# Fitting a minibinder to the RimM PRC barrel

The surface our binder covers is a set of strands bearing acidic and hydrophobic side chains, together with the loops beside them. It belongs to the PRC barrel domain of ribosome maturation factor RimM from Clostridioides difficile.

Target: EGEFFIADMIGMEVLTVDGKYVGILEDVLQYSANDVYVVKGEEDKEFMIPAIKKFVPTIDIDERKMIIDPIKGM

Starting 74-residue minibinder: SAKEKRRVKIFIEDIESFVKNALSGEEDVDEETINQLMDQVLYLIKRFPSKAEALIKLYELLMALRAEYKAKAQ

Folding the sequences together gives this model.
């Protein structure tokens, strides 16, 4: 039940676990090991988040929100 | 492609920062996450040979982190 269609995910709002807005899911790089979520934030900065539970604890398709655990430098 | 290579460079930099913070005790990590990151780095070495030197260095940092985690679990 954790599998999502990529087309449905593009445009999701991305927030930290404490609710800080990060940006918008711009792209998903489909690698055989783990996918990588490309998040576009302020000033066109891109964030590369591995699709690993530690870094992406929650994906809420109904609310169109992705929750990430902050990586230092974000 | 050049765009994808740039994104891999960003990924390497972000994960390296995470691993260094985990080695210093500023980030928590479990073994499952370390193993998933190691698998992803191995995939990326094969996929992007022009980035292999940086990715091998990152893999070595991940190996050190896993060794530290296992020592603490002892």
């Amino acid at each position: 039940e954790g599998e999502f269609f990529i087309a449905d995910m593009i445009g999701m709002e991305v927030l930290t676990v404490d609710g800080k807005y990060v940006g918008i899911l711009e792209d998903v790089l489909q690698y055989s090991a783990n996918d990588v979520y490309v998040v576009k934030g302020e000033e066109d900065k891109e964030f590369m988040i591995p699709a690993i539970k530690k870094f992406v604890p929650t994906i809420d398709i109904d609310e169109r929100k992705m929750i990430i655990d902050p990586i230092k430098g974000m | 492609s050049a765009k994808e290579k740039r994104r891999v460079k960003i990924f390497i930099e972000d994960i390296e920062s995470f691993v260094k913070n985990a080695l210093s005790g500023e980030e928590d990590v479990d073994e499952e996450t370390i193993n998933q990151l190691m698998d992803q780095v191995l995939y990326l070495i094969k996929r992007f040979p022009s980035k292999a030197e940086a990715l091998i260095k990152l893999y070595e940092l991940l190996m050190a982190l896993r060794a530290e985690y296992k020592a603490k679990a002892q």

Every structure and binding outcome here is computed, and none is an experimental measurement. Each round mutates the parent, meaning the best design so far, and mutations carry forward only when they improve on it.

## The strand face and its flanking loops

Round 1. How would E4V/R6N/I10T/D14V change the binder's engagement with the target?

Result: Predicted engagement weakens greatly. In the parent, Glu4 hydrogen-bonds to target Tyr31, Arg6 pairs with target Glu46, and Ile10 rests against target Met48. Replacing all three plausibly undermines helix 1, though the mutant cannot be placed reliably.

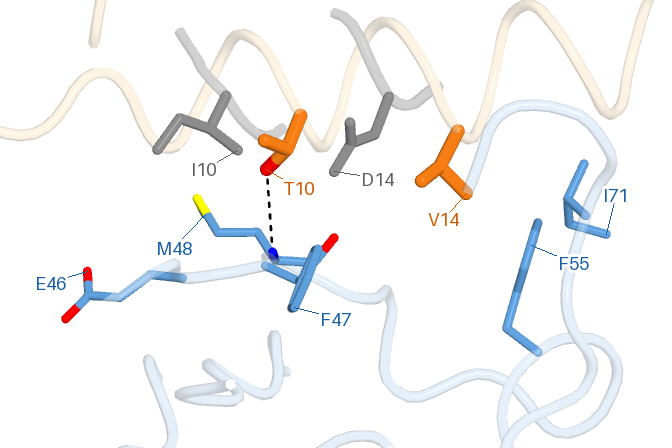
D14V and I10T near target Glu46, Met48 and Ile71, with old side chains gray, new ones orange and target residues blue. Here and below, any dashes link polar atoms that lie close in one sampled model; the text follows the consensus of the predictions, so the two can differ.

Round 2. Is complex formation favoured or disfavoured by K9E/S24E/Q36E?

Result: Disfavoured, in the prediction. Binder positions 9 and 24 have no lasting contacts. Position 36 stays against target Ile52 but loses its backbone hydrogen bond to target Asn34. That loss may matter, as may adding negative charge against a partly acidic surface.

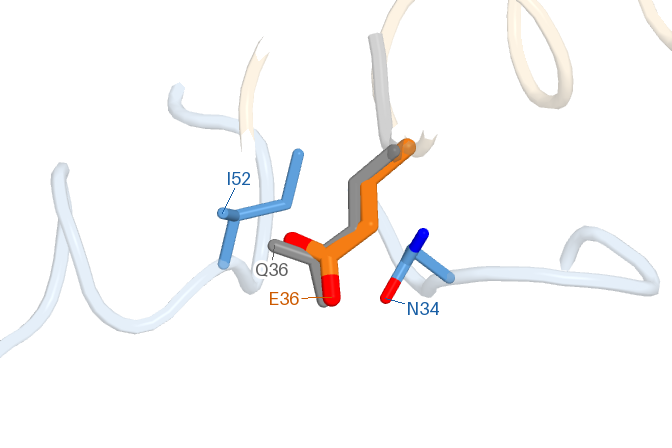
Q36E beside target Asn34 and Ile52.

Round 3. Is V8M/E27Y/T33I/Y43L an upgrade over the parent?

Result: No, it's a predicted downgrade. Binder Met8 and Tyr27 settle against target Tyr31 and Lys72, respectively, and binder Ile33 keeps threonine's partners. Binder Leu43, however, trades target Tyr31 for Ala33, so losing an aromatic pairing may outweigh the gains.

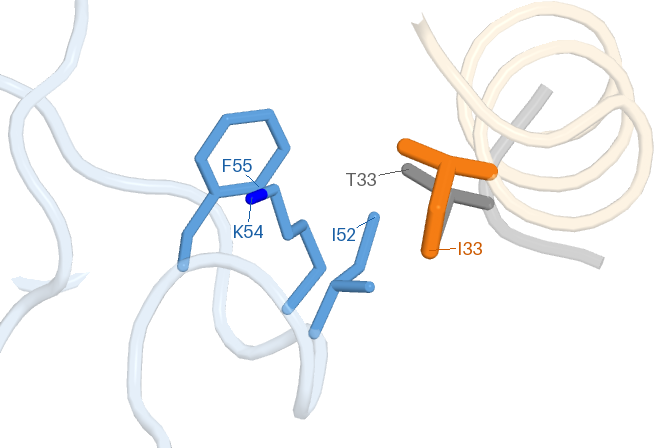
T33I beside target Ile52, Lys54 and Phe55.

Round 4. So if I introduce T33S/M63E/K70R, does binding go down?

Result: No, predicted binding holds about steady, and the parent stays. One methyl group smaller, binder Ser33 keeps target Lys54 but lets go of Phe55. Gains elsewhere, including binder Leu37 against target Pro50, may compensate. The helix 3 mutations lie off the interface.

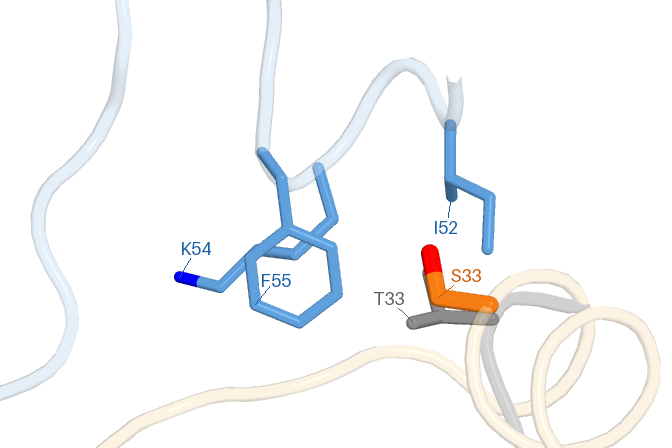
T33S with target Ile52, Lys54 and Phe55.

Round 5. How would T33S/Q40N/Y43F change engagement?

Result: Modelled engagement weakens slightly. Binder Asn40 adds a hydrogen bond to target Tyr31's backbone, and binder Phe43 keeps tyrosine's contacts. Binder Ser33 now only grazes the target, and Glu4 and Gln36 lose hydrogen bonds, perhaps tipping the balance.

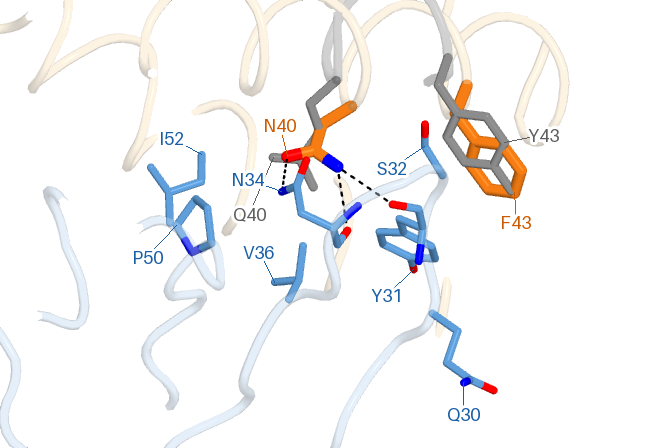
Q40N and Y43F near target Tyr31, Ser32 and Asn34.

## The acidic patch and its hydrophobic neighbours

Round 6. Does R7W/E26D/Q36F favour or disfavour complex formation?

Result: The prediction strongly disfavours it. The parent's Arg7 forms salt bridges with target Glu26, Asp27 and Glu46 while lying across Leu29, Val38 and Met48. Tryptophan cannot supply that charge, a likely reason no dependable complex emerges.

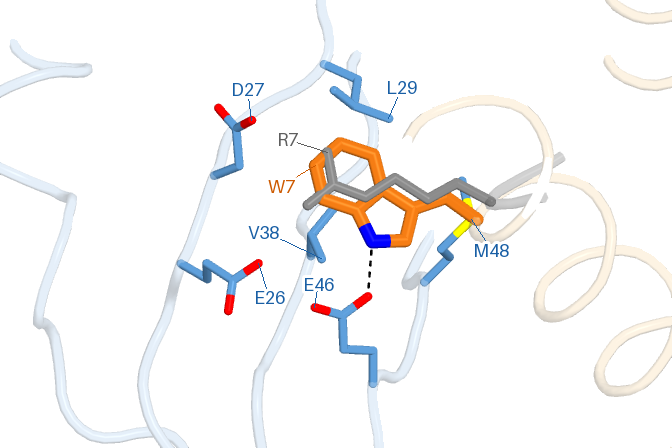
R7W among target Glu26, Asp27 and Glu46.

Round 7. Is E4L/I10M/T33E an upgrade for binding?

Result: No, it's a large predicted downgrade, with no clear docking position. Leucine cannot reproduce binder Glu4's hydrogen bond to target Tyr31, methionine reshapes the contact with target Met48, and glutamate brings charge where binder Thr33 met target Phe55. Any could contribute.

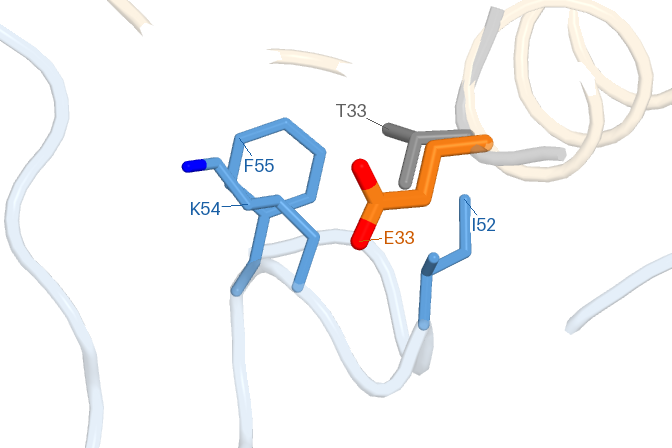
T33E near target Ile52, Lys54 and Phe55.

Round 8. If I introduce F11V/T33Y/Y43F/L44F, does binding go down?

Result: Yes, predicted binding drops sharply. The parent's Phe11 spans target Val36, Met48 and Pro50. Valine is probably too short for that, and new rings at binder positions 33 and 44 may crowd the interface, though the mutant's placement is uncertain.

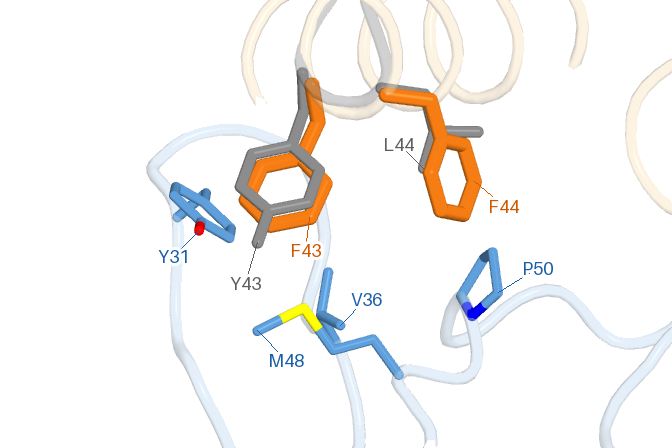
Y43F and L44F with target Tyr31, Val36, Met48 and Pro50, the old binder overlaid on the new pose.

Round 9. What would R7I/D14M/Y43F do to engagement?

Result: Computed engagement weakens greatly, leaving no trustworthy arrangement. Isoleucine keeps hydrocarbon at binder position 7 but offers the target's acids no partner. Charge again looks important, although the other mutations cannot be judged separately.

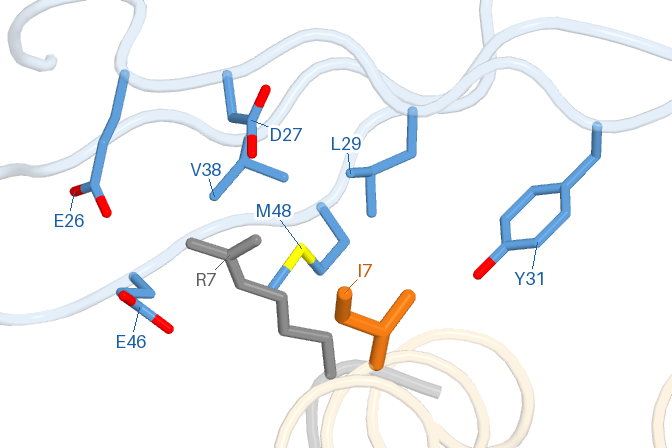
R7I near target Glu26, Asp27, Leu29 and Glu46.

Round 10. Is complex formation favoured or disfavoured by D14M/D39E/Y43W?

Result: Favoured, in the prediction, and this becomes the parent. Where binder Asp14 only skimmed the surface, Met14 nestles among target Phe47, Met48, Ile71 and Met74. A flexible nonpolar chain should suit that pocket better than a carboxylate. Binder Glu39 and Trp43 both reach target Ala33 and may share the credit. Notice that round 9 also had Met14, but lacked Arg7.

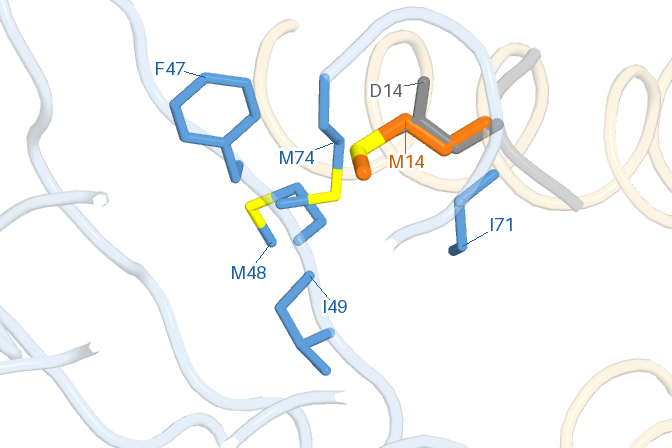
D14M among target Phe47, Met48, Ile71 and Met74.

Round 11. Is R7N/E27Q/L37I/F48I an upgrade over this parent?

Result: No, it's a steep predicted downgrade, and the binder cannot be positioned with confidence. Short, neutral asparagine cannot replace binder Arg7's salt bridges. Altering binder Leu37, which lay against target Pro50, Ile52 and Phe55, may add to the cost.

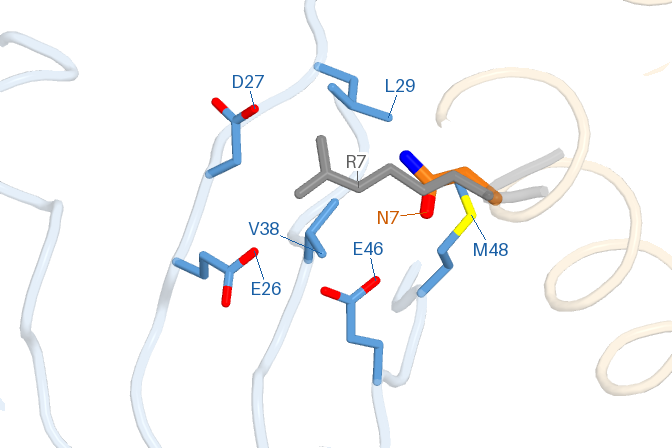
R7N facing target Glu26, Asp27 and Glu46.

## The target's Asn34 loop and Met48 pocket

Round 12. So if I introduce E32D/Q40N/K57E, does binding go down?

Result: Yes, modelled binding drops. Of these binder positions, only 40 holds the target, exchanging hydrogen bonds to the target backbone at Asn34 and Asp35 for Tyr31's backbone and Asn34's side chain. Binder Glu4 also loses target Tyr31. Either shift, or the extra negative charge, could be responsible.

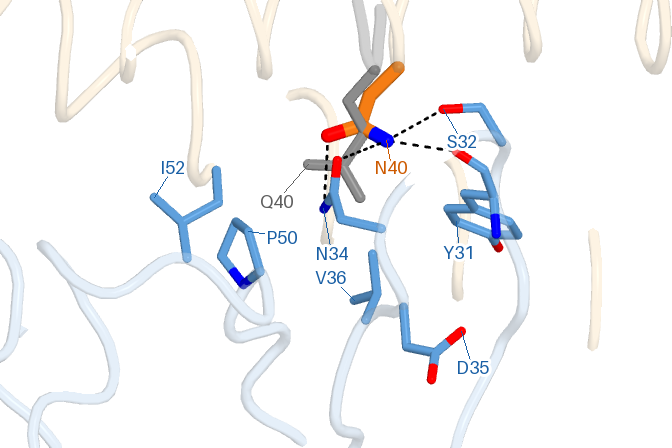
Q40N beside target Tyr31, Ser32, Asn34 and Asp35.

Round 13. How would I15M/Q40N/L42R change engagement?

Result: It strengthens predicted engagement, and all three carry forward. Binder Met15 keeps isoleucine's contact with target Pro50, while binder Asn40 narrows glutamine's hydrogen bonding to target Asn34. Binder Arg42 makes no lasting contact, though its charge may complement this acidic target. Q40N also appeared in two poorer designs, so we cannot credit it alone.

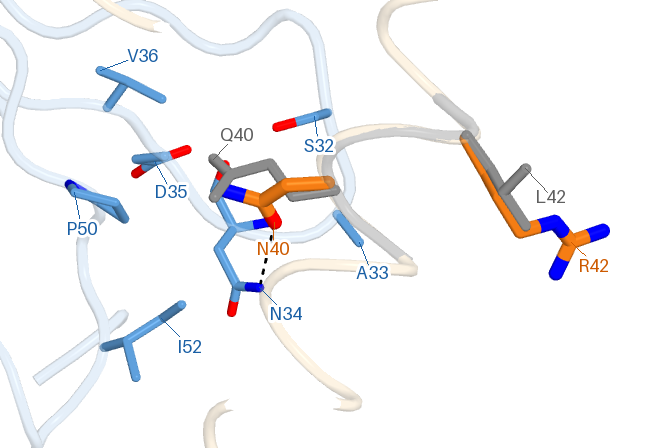
Q40N and L42R with target Ser32, Ala33 and Asn34.

Round 14. Does M14Q/N40E/W43Y favour or disfavour the complex?

Result: The computed complex is strongly disfavoured. Binder Gln14 hydrogen-bonds to target Met48's backbone but gives up Ile71 and Met74, and binder Glu40 leaves target Asn34 for Ser32. The new polar contacts apparently do not repay the lost hydrophobic ones.

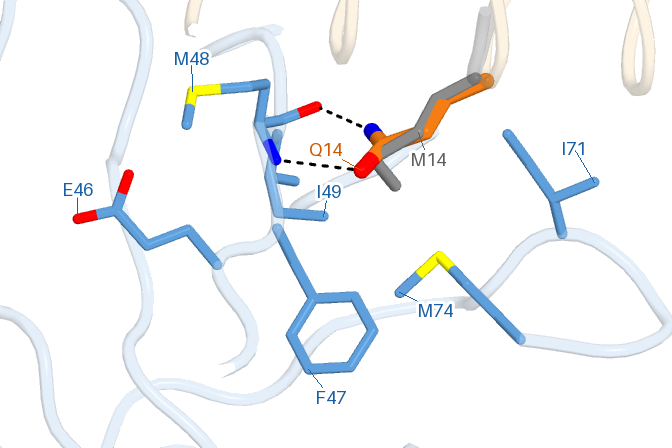
M14Q near target Phe47, Met48, Ile71 and Met74.

Round 15. Is F11M/M14I/F18K an upgrade?

Result: No, it's a large predicted downgrade with no settled binding mode. The binder loses the Phe11 ring over target Met48 and the Phe18 ring against target Lys54 and Phe55. Its new lysine may repel target Lys54, and branched isoleucine may fit the pocket poorly.

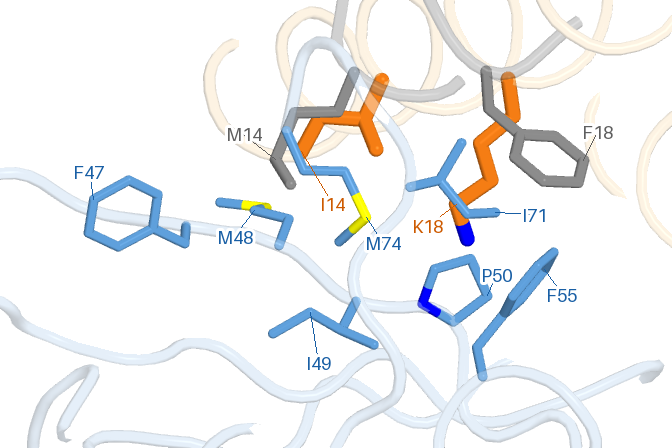
M14I and F18K near target Met48, Phe55 and Ile71.

Round 16. If I introduce M14W/E26Q/T33D/F48V, does binding go down?

Result: Yes, predicted binding falls steeply. Binder Trp14 spreads to target Ile49, Pro50 and Phe55 but leaves Phe47, so wider coverage need not mean better fit. Binder Gln26 also forfeits a salt bridge to target Lys72, and binder Val48 falls short of target Tyr31.

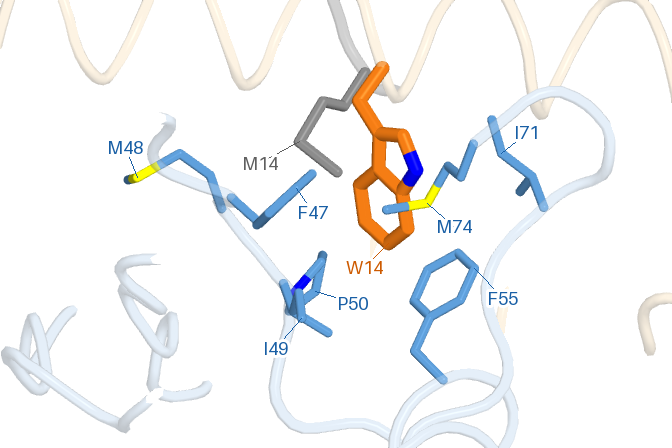
M14W among target Phe47, Ile49, Pro50 and Phe55.

## The rim and the helices behind it

Round 17. How would V19A/K46R/A54G/E68Q change engagement?

Result: Predicted engagement strengthens, giving a new parent. None of these binder residues holds the target before or after, so direct contacts do not explain it. A subtle shift of the helices is possible, since binder Glu27 gains a salt bridge to target Lys54 and binder Phe11 reaches target Tyr31.

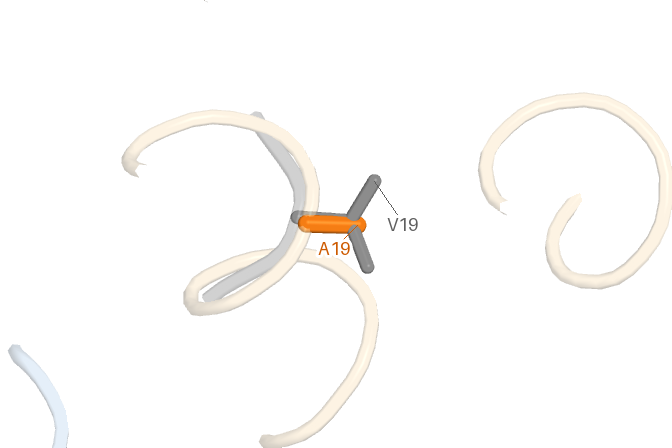
V19A, with no target residue near enough to draw.

Round 18. Is complex formation favoured or disfavoured by K9Q/T33S/K72A?

Result: Disfavoured, as modelled. Binder Ser33 keeps target Lys54 but loses Ile52 and Phe55. Yet round 4 tolerated serine, so removing two binder lysines may matter too, even without direct contacts.

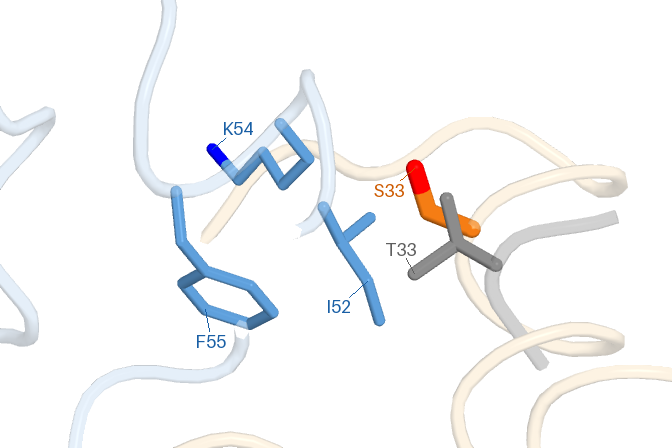
T33S alongside target Ile52, Lys54 and Phe55.

Round 19. Is V8I/E39L/L44K an upgrade over the parent?

Result: No, it's a large predicted downgrade. Binder Leu39 loses glutamate's hydrogen bond to target Ser32. Binder Lys44 picks up that partner but abandons target Tyr31, while binder Phe11 loses target Tyr31 and Val36. The charge may disturb this hydrophobic cluster.

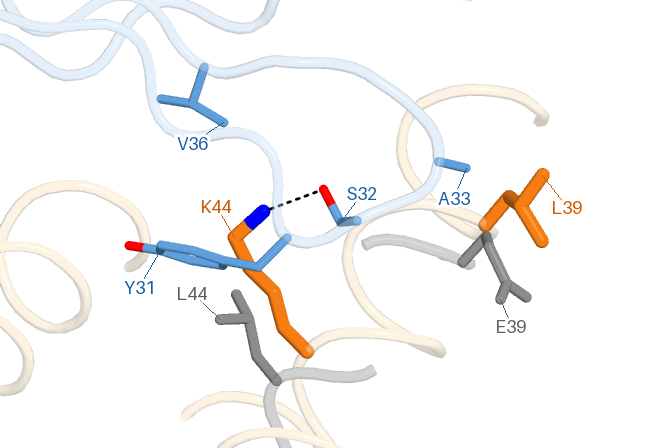
L44K and E39L near target Tyr31, Ser32, Ala33 and Val36.

## The whole interface

The best design comes from round 17 and is predicted to bind far better than the start. It carries D14M/I15M/V19A/D39E/Q40N/L42R/Y43W/K46R/A54G/E68Q.

Final sequence: SAKEKRRVKIFIEMMESFAKNALSGEEDVDEETINQLMENVRWLIRRFPSKAEGLIKLYELLMALRAQYKAKAQ

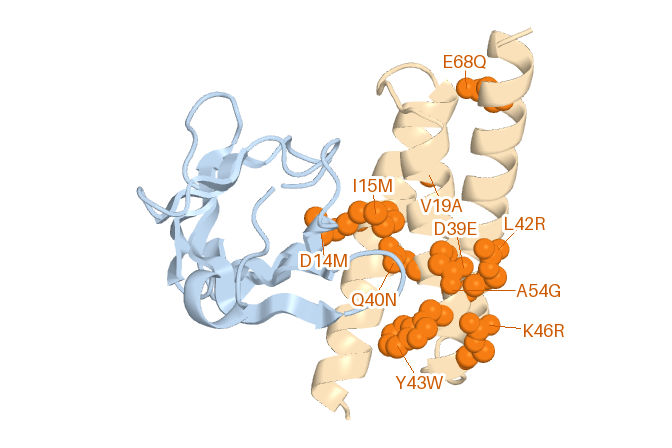
The final complex, target pale blue and binder pale orange, with side chains that differ from the start as orange spheres.

So what does this target want? Mutations always came in groups, so each preference is an inference. On binder helix 1, the predictions favour Arg6 and Arg7 facing the acidic patch, Ile10 and aromatic Phe11 over target Met48, flexible Met14 in the neighbouring pocket, and Phe18 against target Lys54 and Phe55.

On binder helix 2, they favour compact Thr33 and nonpolar Leu37 against target Ile52 and Phe55. Along the target loop from Tyr31 to Asn34, they favour hydrogen bonds from binder Glu39 and Asn40, backed by aromatic Trp43 and nonpolar Leu44.

The predictions argue against removing the binder's charge at position 7, losing its rings at 11 and 18, putting polar, branched or oversized residues at 14, or placing charge at 33 or 44.